The surface that the binder covered on its target, a DUF1829 domain-containing protein, ran from a loop and strand bearing a tyrosine, across a helix with an exposed phenylalanine, to a second helix offering an aspartate and another tyrosine.

The target's sequence was: MLAVNDLFYLASPMVSSLFLEDVVAWLDENGIRYTPNVKFTGKSGYDHLFDFVIPKSKKRPERILQAINRPSRDEAGATAFAWIDTREVRASDSRAYALPNDSERLVSSSVMDALNSYEVYPILWSKRQEAVEELVV

The starting design, a 74-residue minibinder, was: QTLEEKALNQHELMKSVLRSYQLKPLTMVDNDFKSGKINRAEYEAIYKERDDYFSMLLLKEKEEYKREIAAIRS

Computed backbone of the complex, before any changes:
């Protein structure tokens, strides 16, 4: 519903990714605590929406996690900038992760290189269980 | 794809992303100016600060690219 020019069309459930639902199920099944759909205003003054924020614990820093259903060079670049701009306003030990979906096709080396180059550490969906220890605490 | 080609592609990608954000309006700021909540000097100062930030980011990207190319060629 459009109230006071809200973004109703942007929040339609029909544009929700089935992949995002799979990620939520995986996080829940493994007892990973998170806040979904968190917005941070970056150093630039622009807002960036992140899929999941895993809170800081005694053993681990704050961890920001982005699901990337159709990994592309453009998506990787946009994710990298969102992180660069946001890390300027987060705790110095905050970390960013991407979860690129490799279930239907390989994630290209250019996508993986772009994410790594800007310290958005990729966790391939097919290898997600290797990351549970990093995320669960 | 060579290491130099990968470095160039990443550099061009990040430049493209930074420029696209630089061109986006600060909608809340624009609305505040139109409604008189901020004056023209305040409006121009906010956009100058945004532009200076993106200029710094573009400069940093250029210096990172130059360092990467120098390392590949060493």
């Amino acid at each position: 519903m459009l109230a006071v020019n809200d973004l109703f069309y942007l929040a339609s459930p029909m544009v929700s990714s089935l992949f995002l639902e799979d990620v939520v199920a995986w996080l829940d099944e493994n007892g990973i605590r998170y806040t979904p759909n968190v917005k941070f205003t970056g150093k630039s003054g622009y807002d960036h929406l992140f899929d999941f924020v895993i809170p800081k614990s005694k053993k681990r820093p704050e961890r920001i996690l982005q699901a990337i259903n159709r990994p592309s060079r453009d998506e990787a670049g946009a994710t990298a900038f969102a992180w660069i701009d946001t890390r300027e306003v987060r705790a110095s030990d905050s970390r960013a992760y991407a979860l690129p979906n490799d279930s239907e096709r390989l994630v290209s080396s250019s996508v993986m290189d772009a994410l790594n180059s800007y310290e958005v550490y990729p966790i391939l969906w097919s290898k997600r269980q290797e990351a549970v220890e990093e995320l669960v605490v | 794809q060579t290491l130099e080609e990968k470095a160039l592609n990443q550099h061009e990608l990040m430049k493209s992303v930074l420029r696209s954000y630089q061109l986006k309006p600060l909608t809340m700021v624009d609305n505040d100016f139109k409604s008189g909540k901020i004056n023209r000097a305040e409006y121009e100062a906010i956009y100058k600060e945004r532009d200076d930030y993106f200029s710094m980011l573009l400069l940093k990207e250029k210096e990172e690219y130059k360092r990467e190319i120098a390392a590949i060629r060493s």

All structures and outcomes were computed rather than measured, with each effect judged by how the predicted interfaces scored against one another.

Along the binder's first helix, Lys6 paired with target Asp113, Val17 and Leu18 lay against target Phe81, and Tyr21 reached both that ring and target Tyr46. From its second helix, Phe54 met the same two rings, while Tyr53 and Glu61 hydrogen-bonded to target Asp85 and Tyr118, respectively. This design was the first template, meaning the best design so far, on which each trial was built.

Trial 1 combined Met14Val, Tyr21Met and Leu57Trp, and was far inferior by the score. Binder Met14 had rested on target Tyr118, Tyr21 on target Tyr46, His48 and Phe81, and Leu57 had only grazed Phe81. The variant could not be placed reliably on the target. Lost packing or crowding by the tryptophan may have been responsible, but the replacements could not be judged separately.

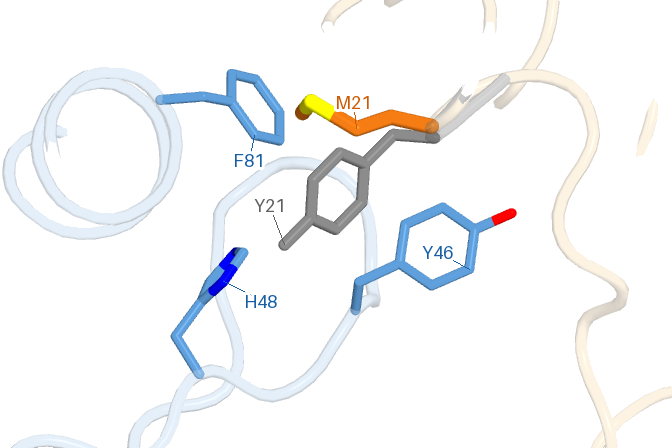
Tyr21Met is laid onto the template's pose, with the old side chain gray, the new one orange, and target Tyr46, His48 and Phe81 blue. The close-ups each come from a single predicted structure, whose polar contacts are dashed; a bond that most other predictions lack is treated as absent in the text.

In trial 2, Lys6Arg left the score essentially level. Arginine kept the positive charge and the salt bridge to target Asp113, while binder Gln10 traded a hydrogen bond to target Ser117 for contact with Ala114. Either basic residue seemed to serve, and the template kept its lysine.

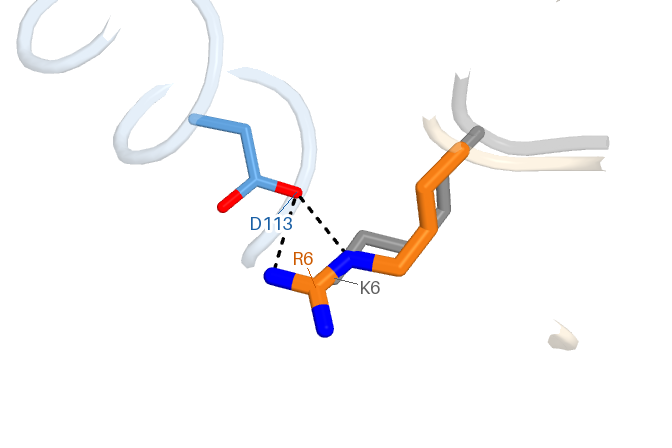
Lys6Arg is shown beside target Asp113.

With Arg50Lys and Glu64Met in trial 3, the modelled interface improved greatly. Binder Arg50 had leaned on target Tyr46 and hydrogen-bonded to it, whereas lysine only brushed target Lys43, Ser44 and Gly45. Binder Glu64 had lacked a steady partner, but methionine settled against target Tyr118. A flexible, nonpolar side chain suits an aromatic ring, which could explain the gain, although neither replacement was tested alone and several other contacts shifted. Both entered the template.

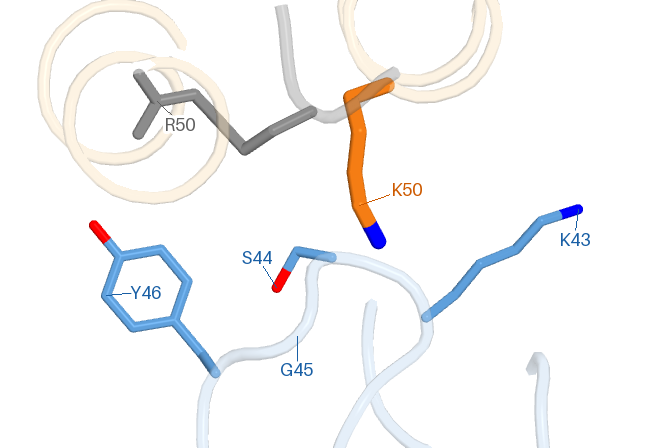
Arg50Lys is shown with target Lys43, Ser44, Gly45 and Tyr46.

Val17Gln, in trial 4, was predicted to destabilize the complex severely. The binder's valine had fitted against target Gly77 and Phe81, and with glutamine no dependable binding arrangement emerged. Glycine leaves a shallow hollow on a helix that a compact, nonpolar group can fill. Glutamine was probably too long and too polar for it.

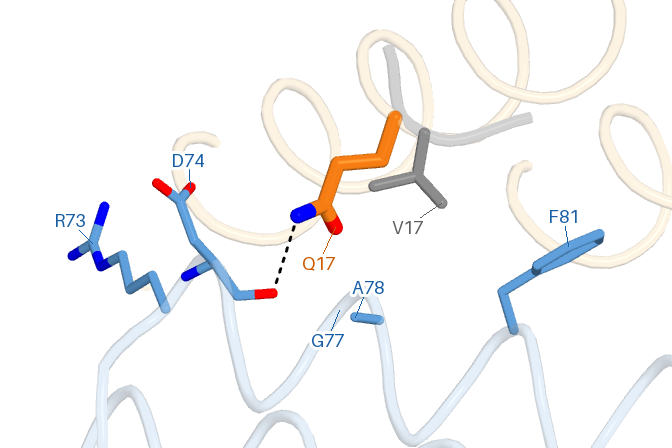
Val17Gln is shown among target Arg73, Asp74, Gly77, Ala78 and Phe81.

Trial 5 made the replacement Pro25Val, which was superior by the score. Proline had touched target Tyr46, and valine reached Ser44 as well. Binder Lys50 also gained contact with that serine and a hydrogen bond to the backbone of target Lys43, although binder Tyr21 lost its backbone hydrogen bond with target Tyr46. Removing proline's constraint on the helix may have let this region sit better against the target's loop. Val25 was carried forward.

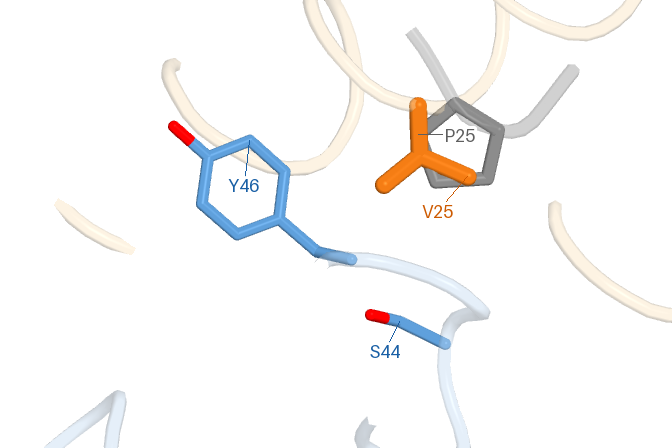
Pro25Val appears next to target Ser44 and Tyr46.

When trial 6 introduced Lys6Gly, Asn9Asp and Glu61Trp, the modelled interface deteriorated sharply. Glycine gave up a faint contact with target Ser109, aspartate preserved the backbone hydrogen bond with target Arg73, and tryptophan lay against target Tyr118 where glutamate had hydrogen-bonded. Binder Gln10 also lost its hold on target Ser117 and Tyr118. The missing hydrogen bonds and glycine's tendency to loosen a helix could both have contributed.

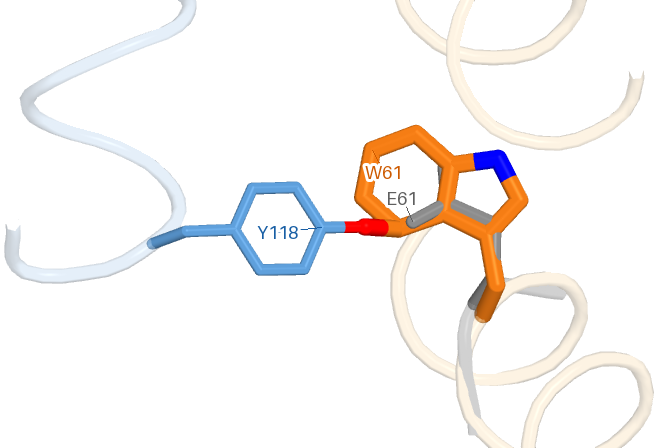
Glu61Trp is drawn with target Tyr118.

Gln10Tyr, Phe54Trp and Leu57Ile made up trial 7, which was far inferior to the template by the score. Binder Gln10 had hydrogen-bonded to target Ser117 and touched Ala114 and Tyr118. Binder Phe54 had sat against target Ser44 and Phe81, while Leu57 had skimmed target Phe81 and Ile84. The variant's position on the target was uncertain, perhaps because two larger side chains overfilled sites that were already occupied.

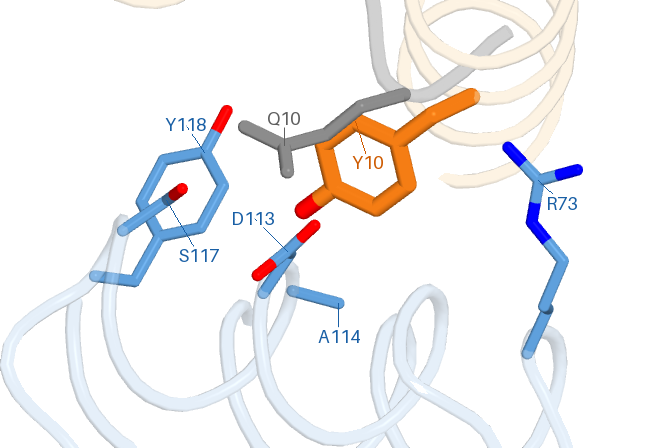
Gln10Tyr is shown with target Arg73, Asp113, Ala114, Ser117 and Tyr118.

Trial 8 tested Phe54Val alone, and the prediction was a strongly destabilized complex. Again no trustworthy placement was found. Valine is hydrophobic but presumably too short to span target Ser44 and Phe81 as the ring had done. Phenylalanine thus looked well sized for this site, though the evidence against the larger tryptophan came only from a combined trial.

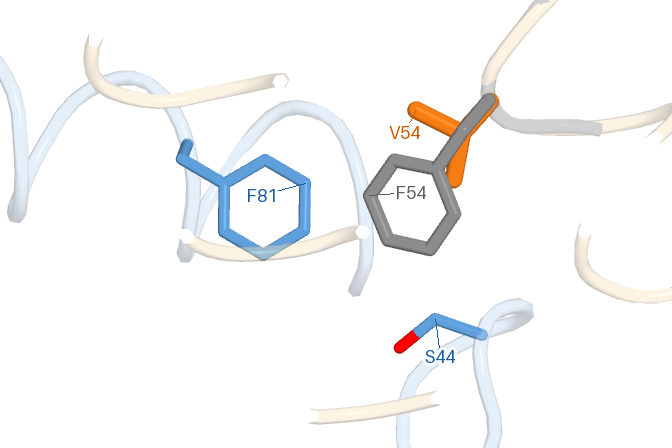
Phe54Val is laid onto the template's pose beside target Ser44 and Phe81.

Trial 9 brought together Lys6Arg, Gln10Leu and Glu68Arg, and the modelled interface improved. Binder Lys6 had by then been only brushing target Ser109, and arginine restored the salt bridge to Asp113. Leucine gave up glutamine's hydrogen bond to target Ser117 but lay against Asp113 as well as Ala114 and Tyr118. Binder Arg68 hydrogen-bonded to target Tyr118, where glutamate had made no lasting contact. Since Lys6Arg had been neutral on an earlier template, the other two may have mattered more, but neither was isolated. All three joined the template.

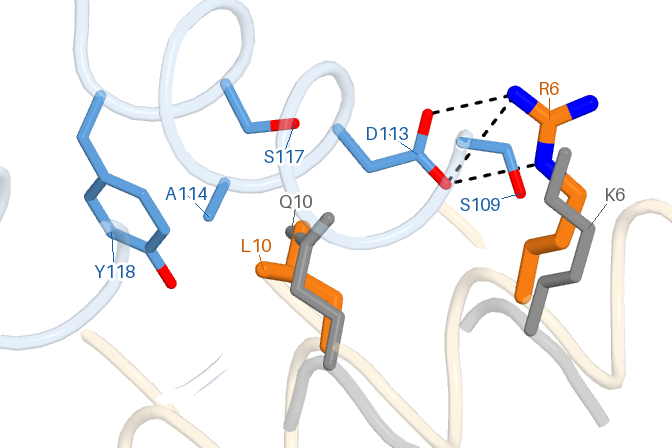
Gln10Leu and Lys6Arg are shown with target Ser109, Asp113, Ala114, Ser117 and Tyr118.

In trial 10, Leu18Ile, Tyr21Trp and Glu61Asn gave a design that was inferior by the score. Isoleucine scarcely reached target Phe81, on which leucine had rested. Tryptophan added target His48 to the contacts with Tyr46 and Phe81, and asparagine kept the hydrogen bond to target Tyr118. However, binder Leu10 and Arg68 both let go of Tyr118, and binder Val25 left target Tyr46, suggesting that the new shapes disturbed the fit elsewhere.

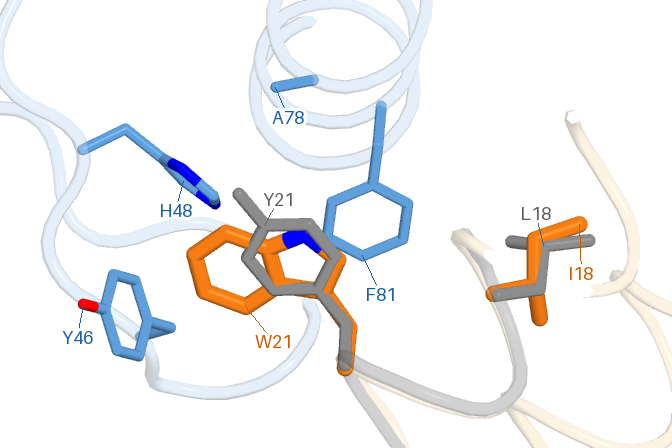
Tyr21Trp and Leu18Ile appear with target Tyr46, His48, Ala78 and Phe81.

Tyr21Ile, on its own in trial 11, was predicted to destabilize the complex. Isoleucine touched target Tyr46 and Phe81 just as tyrosine had, so the contacts did not explain the result. One possibility was that a flat ring matched these two aromatic neighbours better than a short, branched chain.

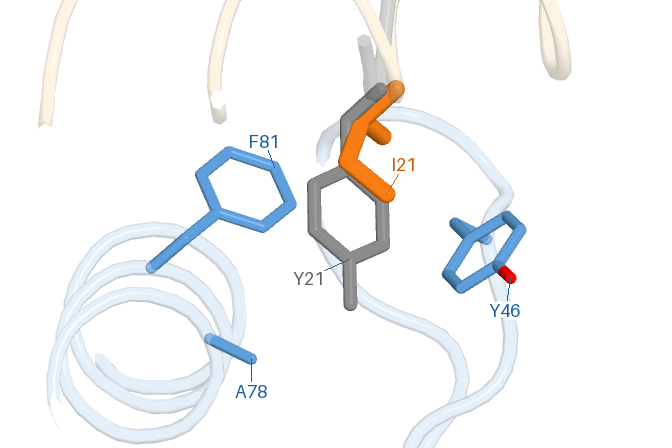
Tyr21Ile is drawn beside target Tyr46, Ala78 and Phe81.

Trial 12 carried Asn9Gln, Lys50Leu and Arg68Leu, and the modelled interface deteriorated badly. Each replacement removed a hydrogen bond, with target Arg73, Lys43 and Tyr118, respectively. Binder Leu50 still touched target Ser44, but Leu68 found no steady partner, and binder Leu10 and Val17 lost some packing too. Leucine's side chain cannot donate a hydrogen bond, so the loss of polar anchors was a plausible cause, though their separate shares were unknown.

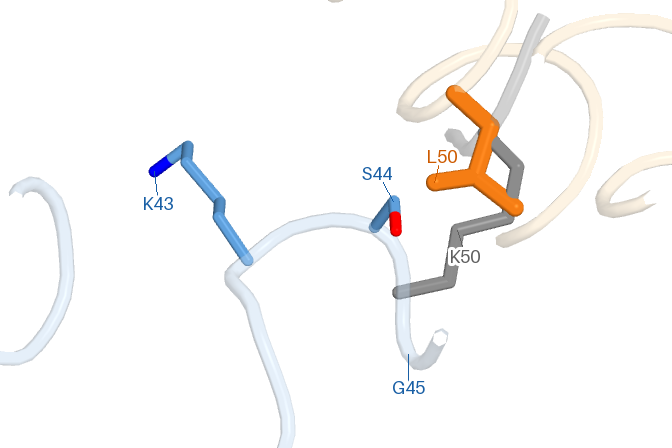
Lys50Leu is shown with target Lys43, Ser44 and Gly45.

Gln22Arg and Arg68Lys, in trial 13, made no appreciable difference to the score. Binder position 22 had no regular contact with the target in either form. Lysine at 68 hydrogen-bonded to target Ser117 instead of Tyr118, so one long, basic donor apparently stood in for another. The template stayed as it was.

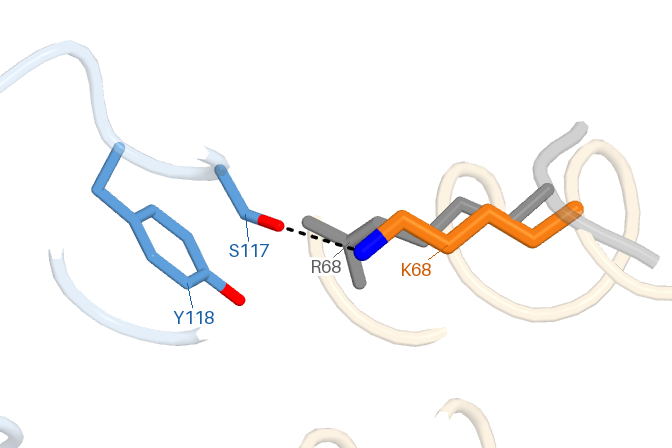
Arg68Lys appears beside target Ser117 and Tyr118.

For trial 14, Leu10Lys, Leu13Tyr and Tyr21Ile were combined, and were predicted to destabilize the complex greatly. Binder Leu10 had covered target Asp113, Ala114 and Tyr118, and Leu13 had lain along target Arg73, but the variant had no convincing docked position. Tyr21Ile alone had cost less, which implicated at least one of its companions, perhaps through a charge on a nonpolar patch or a bulky ring in a tight space.

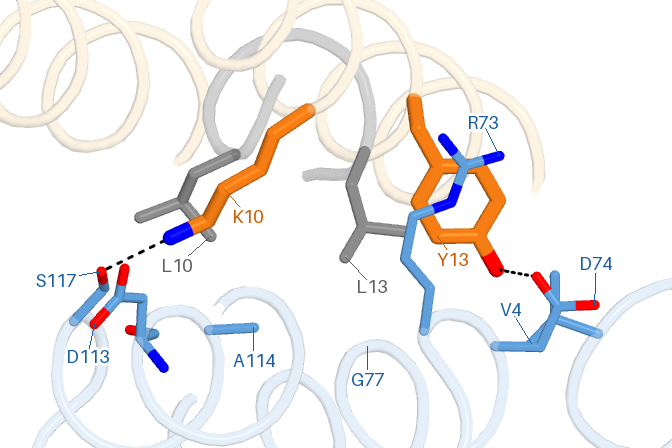
Leu10Lys and Leu13Tyr are shown with target residues including Arg73, Gly77, Asp113 and Ala114.

Trial 15, Met14Phe, scored about the same as the template. Methionine had touched target Ala80 and Tyr118, and phenylalanine added Phe81 and Ile84. The site evidently had room for a larger hydrophobic group, but more contacts did not mean a better prediction, and methionine was retained.

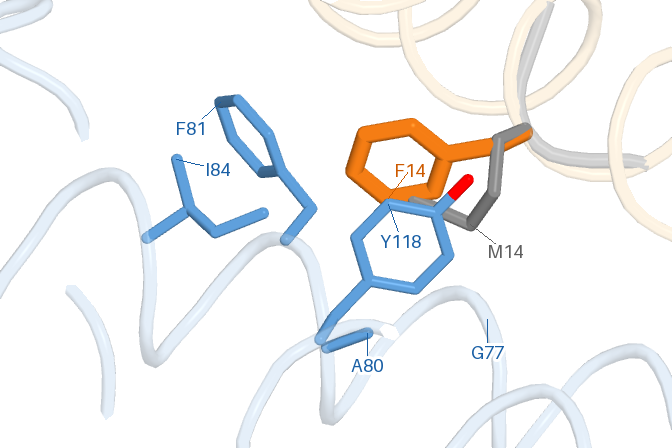
Met14Phe is drawn among target Gly77, Ala80, Phe81, Ile84 and Tyr118.

With Met14Glu, Met28Phe and Arg68Met, trial 16 was far inferior by the score. Glutamate hydrogen-bonded to target Ser117 and Tyr118 but lost Ala80, while phenylalanine kept the contact with target Tyr46. Binder Met68 lacked arginine's hydrogen bond to target Tyr118, and binder Met64 also came away from that ring. Burying a charge at position 14 may have cost more than its new bonds repaid, although the loss at 68 could also have mattered.

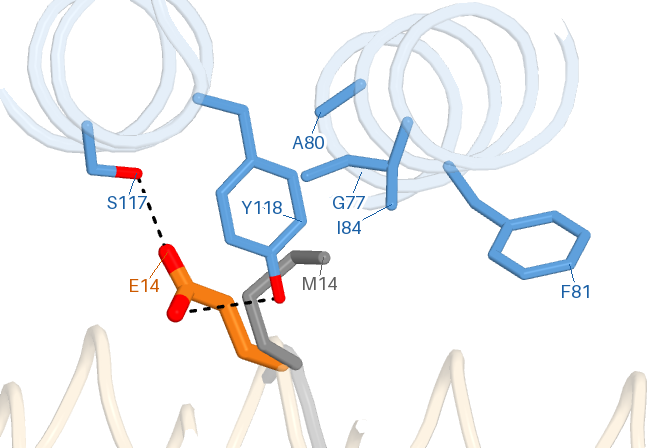
Met14Glu is shown with target Gly77, Ala80, Phe81, Ile84, Ser117 and Tyr118.

The best design in the series was therefore that of trial 9, carrying Lys6Arg, Gln10Leu, Pro25Val, Arg50Lys, Glu64Met and Glu68Arg. It was far superior to the start by the score, and its interface was predicted with confidence.

Its sequence was: QTLEERALNLHELMKSVLRSYQLKVLTMVDNDFKSGKINRAEYEAIYKEKDDYFSMLLLKEKEMYKRRIAAIRS

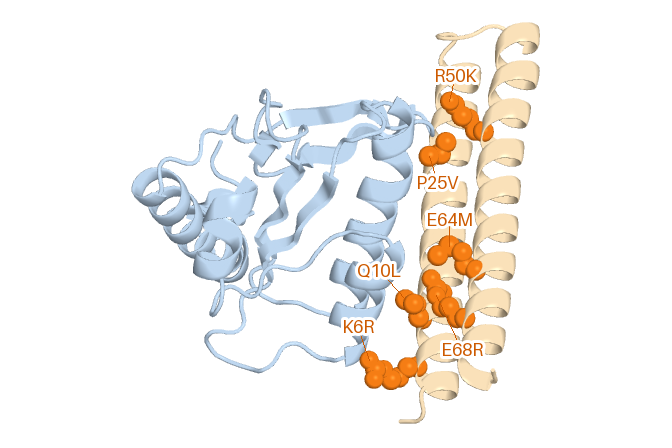
The whole final complex is shown with the target pale blue, the binder pale orange, and the side chains that differ from the start as orange spheres.

What the predictions favored was a closely fitted hydrophobic centre around target Gly77 and Phe81, with a compact valine at binder position 17, leucine at 18, and aromatic rings at 21 and 54. Beside target Tyr46, they preferred valine to proline at binder position 25. Around target Tyr118, the best design had nonpolar side chains at binder positions 10, 14 and 64, and either methionine or phenylalanine served at 14.

At the edges, mostly on the evidence of combined trials, the predictions favored basic binder residues: at 6 for target Asp113, at 50 for the backbone of target Lys43, and at 68 for target Tyr118 or Ser117. They argued most directly against a longer, polar residue at 17 and against exchanging the ring at 21 or 54 for a short, branched chain. More tentatively, they disfavored charges at 10 or 14, and nonpolar replacements for the side chains that made hydrogen bonds around the rim.